# Side-chain preferences at an antibody interface with a nitrogen fixation-related protein

The target is a nitrogen fixation-related protein from Methanococcus, with the sequence: MESLKVAIASTDGVNVNMHFGAATHFLIFEIKDNVAEFLEFRENPTKHIKDHTDRWNYALELLKDCGAIFCSRMGDHPKSVLEGKGMKVVMTENTLKDALKEFLTA

The binder is an antibody Fv that starts as: VH: EVQLVQSGAEVKKPGSSVKVSCKASGGSFVNSIISWVRQAPGQGLEWMGGIIPILDMVNYAQKFQGRVTITADESTSTAYMELSSLRSEDTAVYYCARRAFPRDYVSSWGQGTLVTVSS VL: NFMLTQPHSVSESPGKTVTISCTRSSGSIGSNYVYWYQQRPGSAPTTVIYRHNERPSGVPDRFSGSIDSSSNSASLTISGLKTEDEADYYCQSNENSFTRWVFGGGTKLTVL

Predicted structure:
């Protein structure tokens, strides 16, 4: 079965609690055979990037190997771009554990 | 900064088990990734396994699969490593190491626990 | 599955520069991040380099890390050596999971 990388926007490593465009860090999981494994943290230097469009573009490049993104909120334009590239967008405010569990059982 | 305090040194007989604790204080335990590393006298560092308590994820080095159990108790902010069927070769200092979101490196190590296995 | 190989020992004089190598046996050195740890006698290790070349807060900038694809190795470079740098140094990388760590054998640095 093919593997899928998923990125989770979080401030605390516990909750999916960040707007995609404002997220500073992502937790990356690999899903293979319906099992999630944590891979790494990825830093999004949005605090060092003042232009809003540049912040989105950096995040898109940072996550280009991912097939899904979990965040609390995402603007309509970034969502359309990501979904147009085949990425699944999951907007939730659950814990990381519950969000992953729901994703695996859907 | 989170501090990790481990249980005290132990002397064990071959064939018995040891359970080492690693208590986190001064910060959040729930976002922790706890790894266990040992160091035999005069030897290098050897990874044993790790746990992500919030996600119920645990992984063991192949060498220790079947003899090591790593657990955590979120209510006491404590991780545990239990090694069974002890041999003299298991004599080592056992360390817990903590990495926590958003830092992608180990920022805290426990002080180490000497386990001596002798008859 | 890969191994990381380090020289057993290196020595250099105060004020000079030393480089400690960490050679990966199979697969590309760039496939997984490399970390470096310092361990003084009787103490727990501490992180001096993460993600190949980044320094934790409080680590002096005379510590630097790099990787080289042609030799399939990582390097820890310590410039302006001080006697306090005398320690064991370990490289570490991950395989394909969050906790599958592979350590190098360690290098004893002596500052003469």
């Amino acid at each position: 079965m093919e593997s899928l990388k998923v990125a989770i926007a979080s401030t605390d490593g516990v909750n999916v609690n960040m707007h995609f465009g404002a997220a500073t860090h992502f937790l990356i999981f690999e899903i293979k055979d319906n099992v999630a494994e944590f891979l790494e943290f990825r830093e999004n230097p949005t605090k060092h990037i003042k232009d809003h469009t540049d912040r989105w573009n950096y995040a898109l490049e940072l996550l280009k190997d991912c097939g899904a993104i979990f965040c609390s909120r995402m603007g309509d334009h970034p969502k359309s771009v990501l979904e147009g590239k085949g990425m699944k967008v999951v907007m939730t405010e659950n814990t990381l554990k519950d969000a992953l569990k729901e994703f695996l059982t859907a | 900064e989170v501090q990790l305090v481990q249980s005290g040194a132990e002397v064990k007989k071959p064939g018995s088990s040891v359970k080492v604790s690693c208590k986190a204080s001064g910060g959040s335990f729930v976002n922790s990734i706890i790894s266990w590393v040992r160091q035999a006298p005069g030897q290098g560092l050897e990874w044993m396994g790790g746990i992500i308590p919030i996600l119920d994820m645990v992984n063991y080095a192949q060498k220790f699969q079947g003899r090591v159990t790593i657990t955590a108790d979120e209510s006491t902010s404590t991780a545990y490593m239990e090694l069974s069927s002890l041999r003299s070769e298991d004599t080592a200092v056992y360390y817990c190491a903590r990495r926590a979101f958003p830092r992608d490196y180990v920022s805290s190590w426990g002080q180490g626990t000497l386990v001596t296995v002798s008859s | 599955n890969f191994m990381l190989t380090q020289p057993h020992s290196v020595s250099e004089s105060p004020g000079k520069t030393v480089t400690i190598s960490c050679t990966r046996s199979s697969g590309s050195i760039g496939s997984n991040y490399v970390y470096w740890y310092q361990q003084r006698p009787g103490s727990a290790p501490t992180t001096v380099i993460y993600r190949h070349n980044e320094r934790p807060s409080g680590v002096p900038d005379r510590f630097s890390g790099s990787i080289d694809s042609s030799s399939n190795s990582a390097s820890l470079t310590i410039s302006g050596l001080k006697t306090e740098d005398e320690a064991d140094y370990y490289c570490q990388s991950n395989e394909n999971s969050f906790t599958r760590w592979v350590f190098g054998g360690g290098t004893k640095l002596t500052v003469l």

Numbering runs sequentially along each chain rather than by an antibody scheme. The target site comprises a sheet surface (His25, Leu27, Phe29 and Ala36 to Phe41), the loop from Ser10 to Val14, and the helical residues Leu96 and Lys97. All structures and binding effects are a prediction model's presumably reasonable estimates, and none is measured. Each variant is built from and compared with the baseline, the best design so far.

## Light-chain CDR3 and the heavy-chain loops

The first variant changes light-chain phenylalanine 98, which rests against target Phe38, to glycine. Predicted binding is stronger, and this becomes the baseline. Glycine only grazes target Phe38 and Leu39, so the ring may have fitted too awkwardly to repay its contact.

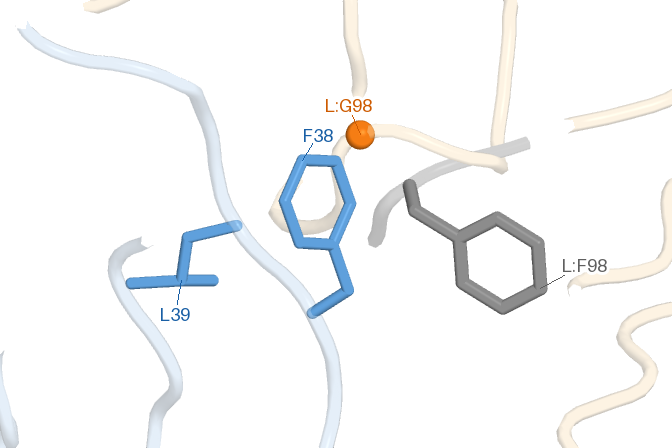
Light-chain phenylalanine 98 (gray) to glycine (orange), with target Phe38 and Leu39 (blue). These views use one predicted model apiece and draw its polar contacts as dashes; the description keeps to bonds found in a majority of the models.

Heavy-chain aspartate 104 to alanine is next paired with light-chain glycine 98 to valine. The aspartate lies against target Phe41, the glycine near Phe38 and Leu39. The predicted loss is large, and the baseline stands. No reliable pose emerges to show which replacement is responsible.

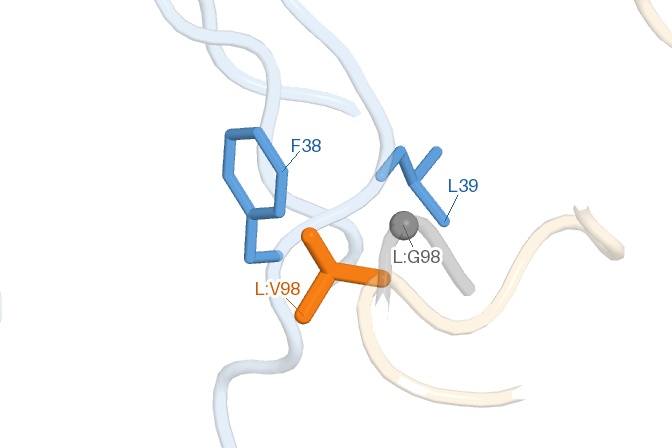
Light-chain glycine 98 to valine, overlaid on the baseline pose beside target Phe38 and Leu39.

Another variant changes heavy-chain aspartate 56 to glycine, heavy-chain phenylalanine 101 to tryptophan and light-chain arginine 51 to tyrosine. The aspartate and arginine form salt bridges with target Lys97 and Glu43, respectively, while the phenylalanine contacts Ser10 to Gly13, His25, Leu27 and Phe41. Predicted binding is about the same, so the baseline stays. In an altered pose, tryptophan retains target Asp12, Gly13, Leu27 and Phe41, and tyrosine meets Thr24 and His25, perhaps offsetting the lost bridges.

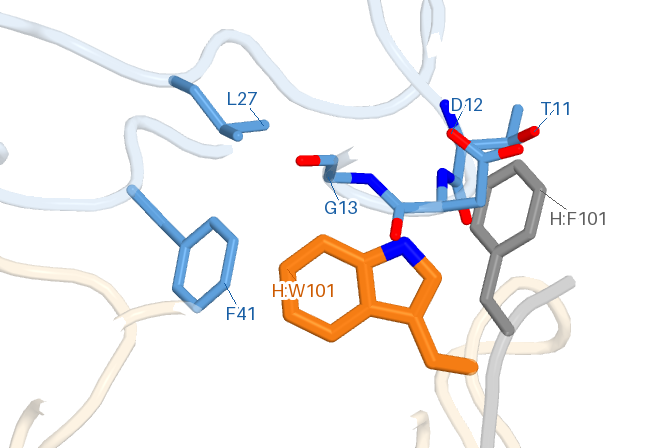
Heavy-chain phenylalanine 101 to tryptophan, overlaid in the new pose near target Asp12, Leu27 and Phe41.

Heavy-chain leucine 55, which contacts target Phe29, Leu96 and Lys97, then changes to valine, alongside heavy-chain phenylalanine 101 to glutamate and light-chain glycine 98 to methionine. The set is computed to be strongly unfavorable and is dropped. Its pose is uncertain, but putting a charge in the ring's partly hydrophobic site is plausibly costly.

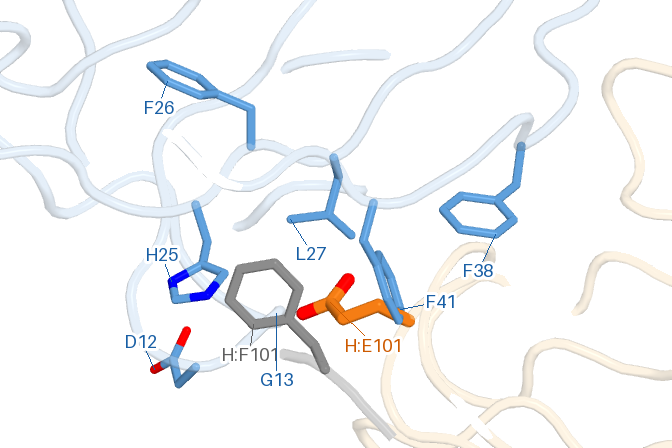
Heavy-chain phenylalanine 101 to glutamate, overlaid on the baseline pose near target His25, Leu27 and Phe41.

Within the heavy chain, asparagine 31 to glycine joins isoleucine 33 to threonine and aspartate 104 to glutamate. The asparagine brushes target Asp12 and Val14, the isoleucine contacts Phe38 and Phe41, and the aspartate meets Phe41. Predicted binding is far weaker, and none is kept. Reduced hydrophobic cover of the target's rings could contribute, although no dependable structure supports this.

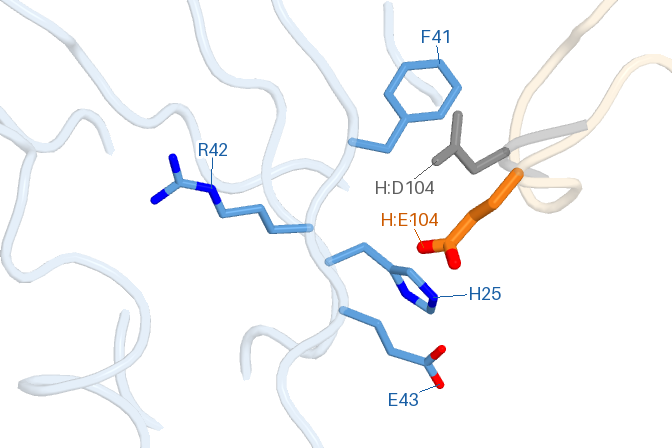
Heavy-chain aspartate 104 to glutamate, overlaid on the baseline pose near target His25, Phe41 and Glu43.

Heavy-chain arginine 99 to tyrosine comes with light-chain asparagine 96 to threonine. The arginine leans on target Phe41, and the asparagine skims Glu30 and Leu39. The pair is predicted to destabilize the complex greatly and is set aside. The binder cannot be placed reliably, leaving the cause unresolved.

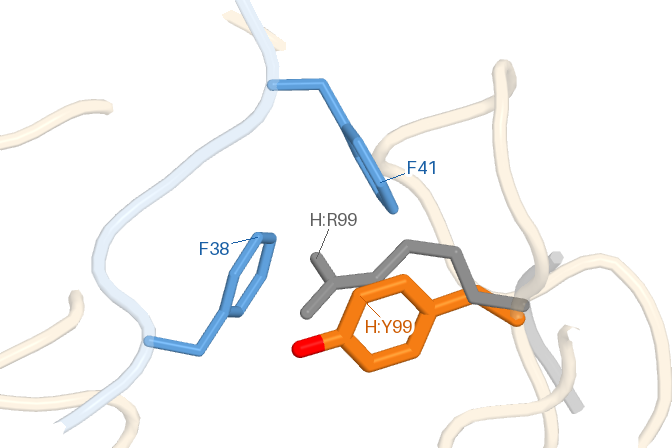
Heavy-chain arginine 99 to tyrosine, with target Phe38 and Phe41.

Heavy-chain arginine 99 to lysine is then combined with light-chain asparagine 94 to tyrosine and serine 97 to aspartate. Both light-chain residues lightly touch target Leu39, and the serine also reaches Glu37. The predicted effect is strongly negative, and the baseline holds. Without a trustworthy pose, the effects of added bulk and charge cannot be separated.

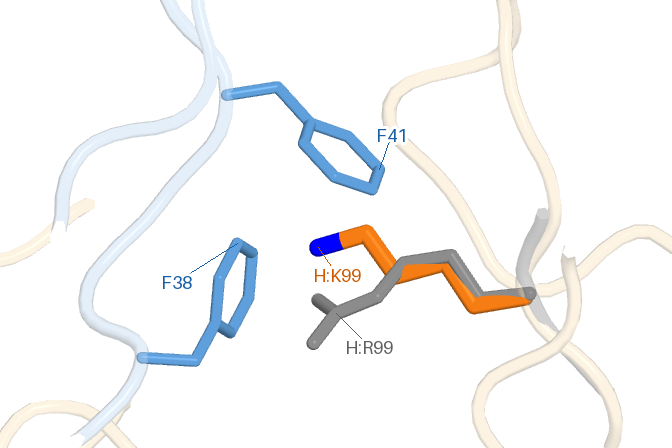
Heavy-chain arginine 99 to lysine, overlaid on the baseline pose beside target Phe38 and Phe41.

## The target's Asp12 loop and adjoining sheet

Heavy-chain phenylalanine 29 to arginine and heavy-chain serine 107 to threonine alter residues with no consistent target contact. The result is a predicted gain, and both enter the baseline. Arginine just reaches target Asp12, while threonine makes no steady contact. Nearby, heavy-chain Val30 now meets target Asp12, and heavy-chain Asn31 hydrogen-bonds to the target backbone at Asp12 and Gly13. Better seating of this loop may outweigh a lost salt bridge between light-chain Arg51 and target Glu43.

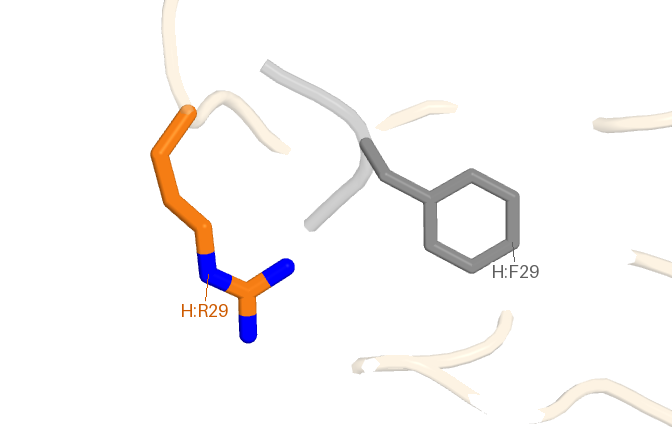
Heavy-chain phenylalanine 29 to arginine, overlaid in the new pose with no target residue close enough to draw.

Heavy-chain arginine 99 to tyrosine returns with heavy-chain phenylalanine 101 to asparagine. Both original residues contact target Phe41, and the ring also spans the Asp12 loop, His25 and Leu27. Predicted binding is much weaker, and neither is retained. The pose changes, with tyrosine disengaged and asparagine meeting target Glu40 and the Phe41 backbone. A small amide probably cannot bridge loop and sheet as the ring does.

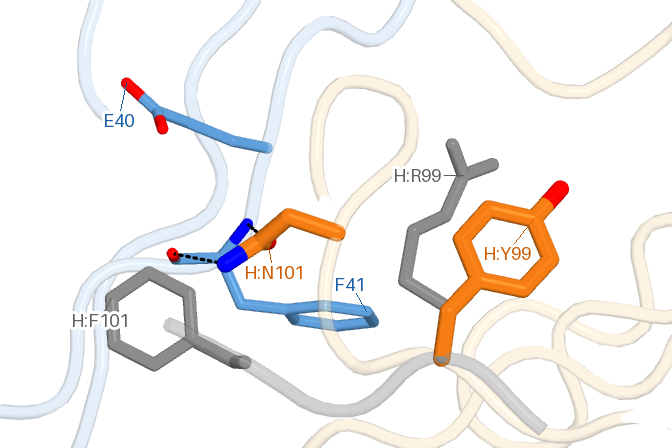
Heavy-chain phenylalanine 101 to asparagine and arginine 99 to tyrosine, overlaid in the new pose beside target Glu40 and Phe41.

The next variant changes heavy-chain asparagine 31 to phenylalanine, heavy-chain arginine 103 to lysine and light-chain glycine 98 to glutamine. In this baseline, the asparagine bonds to the target's Asp12 loop, the arginine grazes Phe41, and the glycine shares a backbone hydrogen bond with Phe38. The predicted gain is large, and all three are carried forward. Phenylalanine keeps the backbone bond to target Asp12 and nestles among Gly13, Leu27, Phe29, Phe38 and Phe41. Glutamine preserves the bond to target Phe38, lies along Phe38 and Leu39, and hydrogen-bonds to the Leu39 backbone. Hydrophobic burial and a closer fit along the strand may both help.

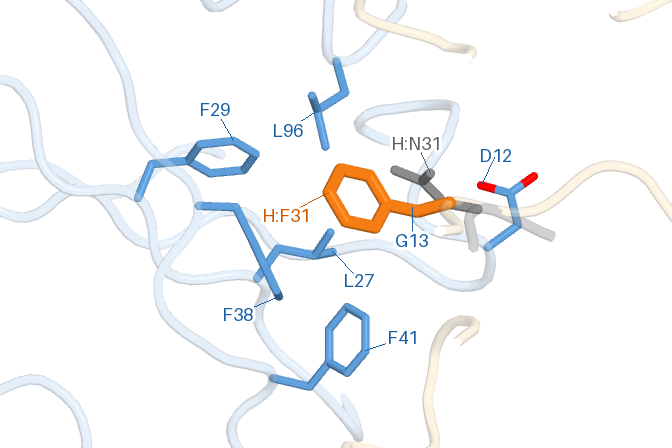
Heavy-chain asparagine 31 to phenylalanine, with target Asp12, Leu27, Phe29, Phe38 and Phe41.

A single replacement then returns heavy-chain phenylalanine 31, seated in that hydrophobic cluster, to asparagine. This is computed to be unfavorable, so phenylalanine stays. Asparagine bonds to the target's Asp12 and Gly13 backbone but leaves the cluster uncovered. This isolates a contribution from the ring, probably through burial of nonpolar surface.

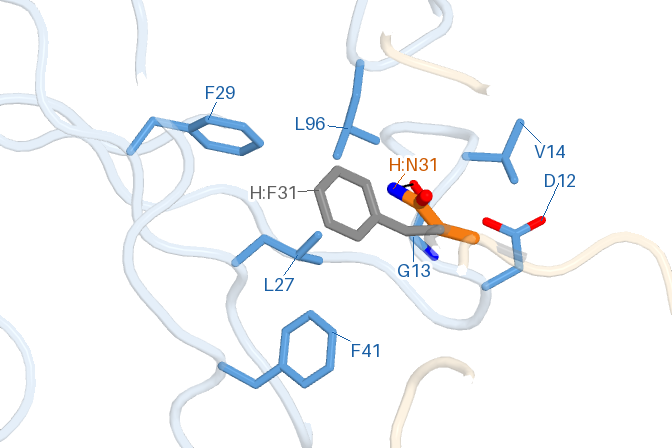
Heavy-chain phenylalanine 31 to asparagine, with target Asp12, Gly13, Leu27 and Phe29.

## The target's Phe38 strand and nearby helix

Heavy-chain arginine 99 to asparagine accompanies light-chain serine 97 to aspartate. Here the arginine only brushes target Phe41, and the serine Glu37 and Phe38. The predicted effect is about neutral, leaving the baseline in place. Asparagine remains peripheral, while aspartate gains contact with target Leu39 but approaches the negative Glu37, effects that may cancel. This baseline apparently does not require the arginine.

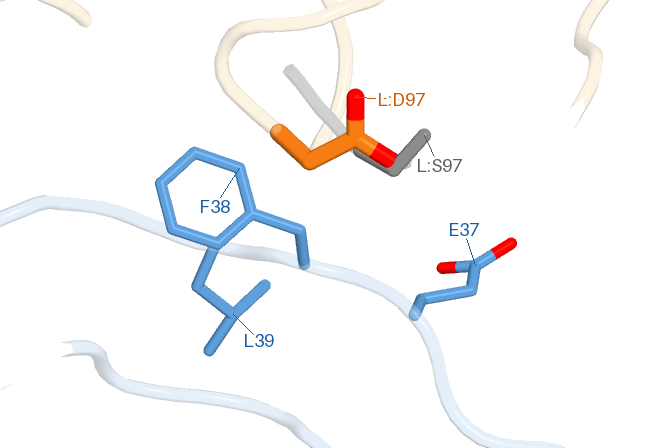
Light-chain serine 97 to aspartate, with target Glu37, Phe38 and Leu39.

Heavy-chain leucine 55 to glutamate, heavy-chain lysine 103 to tryptophan and light-chain serine 97 to phenylalanine follow together. The leucine contacts target Phe29, Leu96 and Lys97, while the others skim the Phe38 strand. The variant is predicted to destabilize the complex severely and is discarded. No credible pose results, though a charge against hydrophobic residues or crowding by the new rings could be responsible.

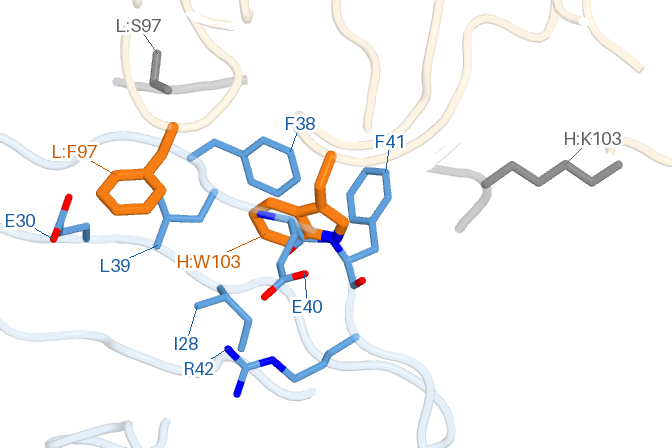
Light-chain serine 97 to phenylalanine and heavy-chain lysine 103 to tryptophan, overlaid on the baseline pose along target Phe38 to Arg42.

Heavy-chain phenylalanine 31, in the target's hydrophobic cluster, next changes to arginine, and heavy-chain alanine 100, at the fringe of target Phe41, to leucine. Predicted binding is far weaker, and the baseline remains. Arginine engages only target Asp12, and leucine finds no steady partner. Vacating the cluster probably contributes, as it seems to with asparagine.

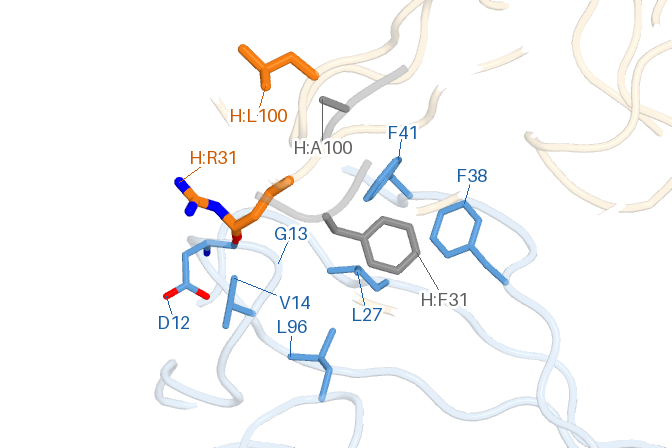
Heavy-chain phenylalanine 31 to arginine and alanine 100 to leucine, with target Asp12, Leu27, Phe38 and Phe41.

Heavy-chain isoleucine 54 to threonine and leucine 55 to valine shorten side chains that meet, respectively, target Val14 and the patch of Phe29, Leu96 and Lys97. Predicted binding is essentially unchanged, and neither is adopted. Threonine keeps target Val14 and valine keeps the helix, while heavy-chain Met57 picks up target Phe29, possibly compensating.

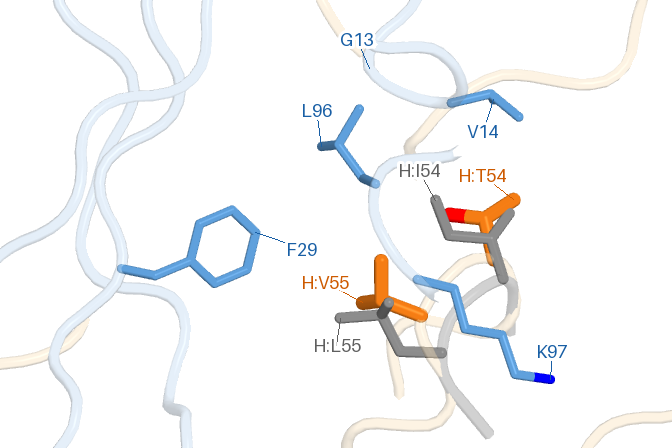
Heavy-chain isoleucine 54 to threonine and leucine 55 to valine, with target Val14, Phe29, Leu96 and Lys97.

## Contacts along target Ser10 to Val14

Heavy-chain arginine 29 to tyrosine is combined with heavy-chain phenylalanine 101 to asparagine and light-chain asparagine 96 to leucine. The arginine rests on target Val14, the ring bridges loop and sheet, and the light-chain asparagine grazes target Glu37 and Leu39. The predicted loss is large, and the variant is dropped. The pose shifts, tyrosine and leucine lack steady contacts, and the new asparagine again sits by target Glu40 and Phe41, suggesting that the ring helps orient the binder.

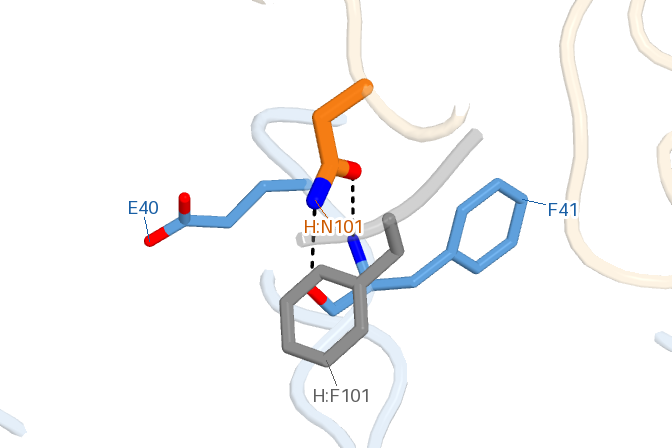
Heavy-chain phenylalanine 101 to asparagine, overlaid in the new pose beside target Glu40 and Phe41.

From the same contacts, heavy-chain phenylalanine 101 changes to isoleucine and light-chain asparagine 96 to aspartate. The pair is computed to be highly unfavorable and is not kept. Isoleucine contacts only target Asp12, and aspartate scarcely reaches Leu39. Hydrophobicity without a ring's breadth seems insufficient, although the added charge may share the blame.

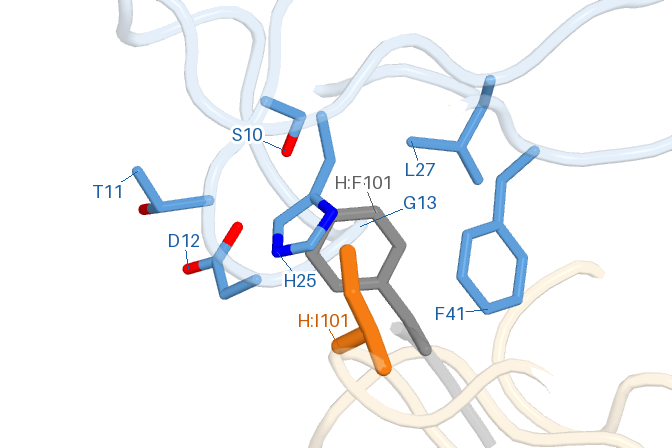
Heavy-chain phenylalanine 101 to isoleucine, with target Ser10 to Gly13, His25, Leu27 and Phe41.

Heavy-chain isoleucine 54 to valine trims a side chain lying against target Val14. Predicted binding is about the same, and the baseline stands. Valine makes only glancing contact with target Gly13, Val14 and Lys97, suggesting that close packing here matters little.

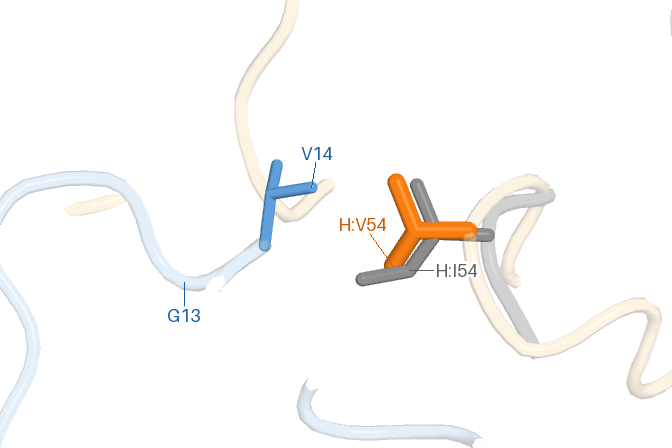
Heavy-chain isoleucine 54 to valine, with target Gly13 and Val14.

## The interface as a whole

The best design carries heavy-chain Arg29, Phe31, Lys103 and Thr107 with light-chain Gln98. Its interface is modelled with confidence, and its predicted binding is far stronger than that of the starting design.

Its sequence is: VH: EVQLVQSGAEVKKPGSSVKVSCKASGGSRVFSIISWVRQAPGQGLEWMGGIIPILDMVNYAQKFQGRVTITADESTSTAYMELSSLRSEDTAVYYCARRAFPKDYVTSWGQGTLVTVSS VL: NFMLTQPHSVSESPGKTVTISCTRSSGSIGSNYVYWYQQRPGSAPTTVIYRHNERPSGVPDRFSGSIDSSSNSASLTISGLKTEDEADYYCQSNENSQTRWVFGGGTKLTVL

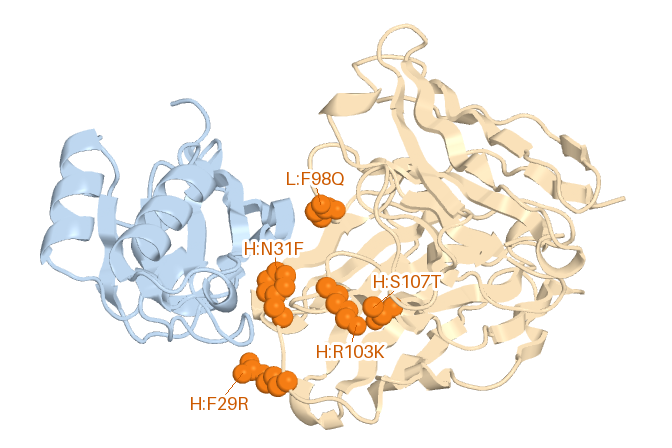
The final complex, with the target pale blue, the binder pale orange and side chains that differ from the start as orange spheres.

The predictions favor aromatic rings at heavy-chain positions 31 and 101, covering the target's hydrophobic sheet around Leu27 and Phe41 while touching the Asp12 loop. Phenylalanine is directly supported at the first, whereas evidence at the second comes from combined replacements, one of which tolerates tryptophan. At light-chain position 98, glycine is preferred to phenylalanine, and the best design uses glutamine to hydrogen-bond along target Phe38 and Leu39. An aliphatic residue at heavy-chain position 55 appears to suit the target helix, while heavy-chain position 54 accepts smaller side chains.

The predictions argue against asparagine at heavy-chain position 31. Less directly, they disfavor arginine there, nonaromatic residues at heavy-chain position 101, glutamate at heavy-chain position 55, and alanine or glutamate in place of heavy-chain Asp104.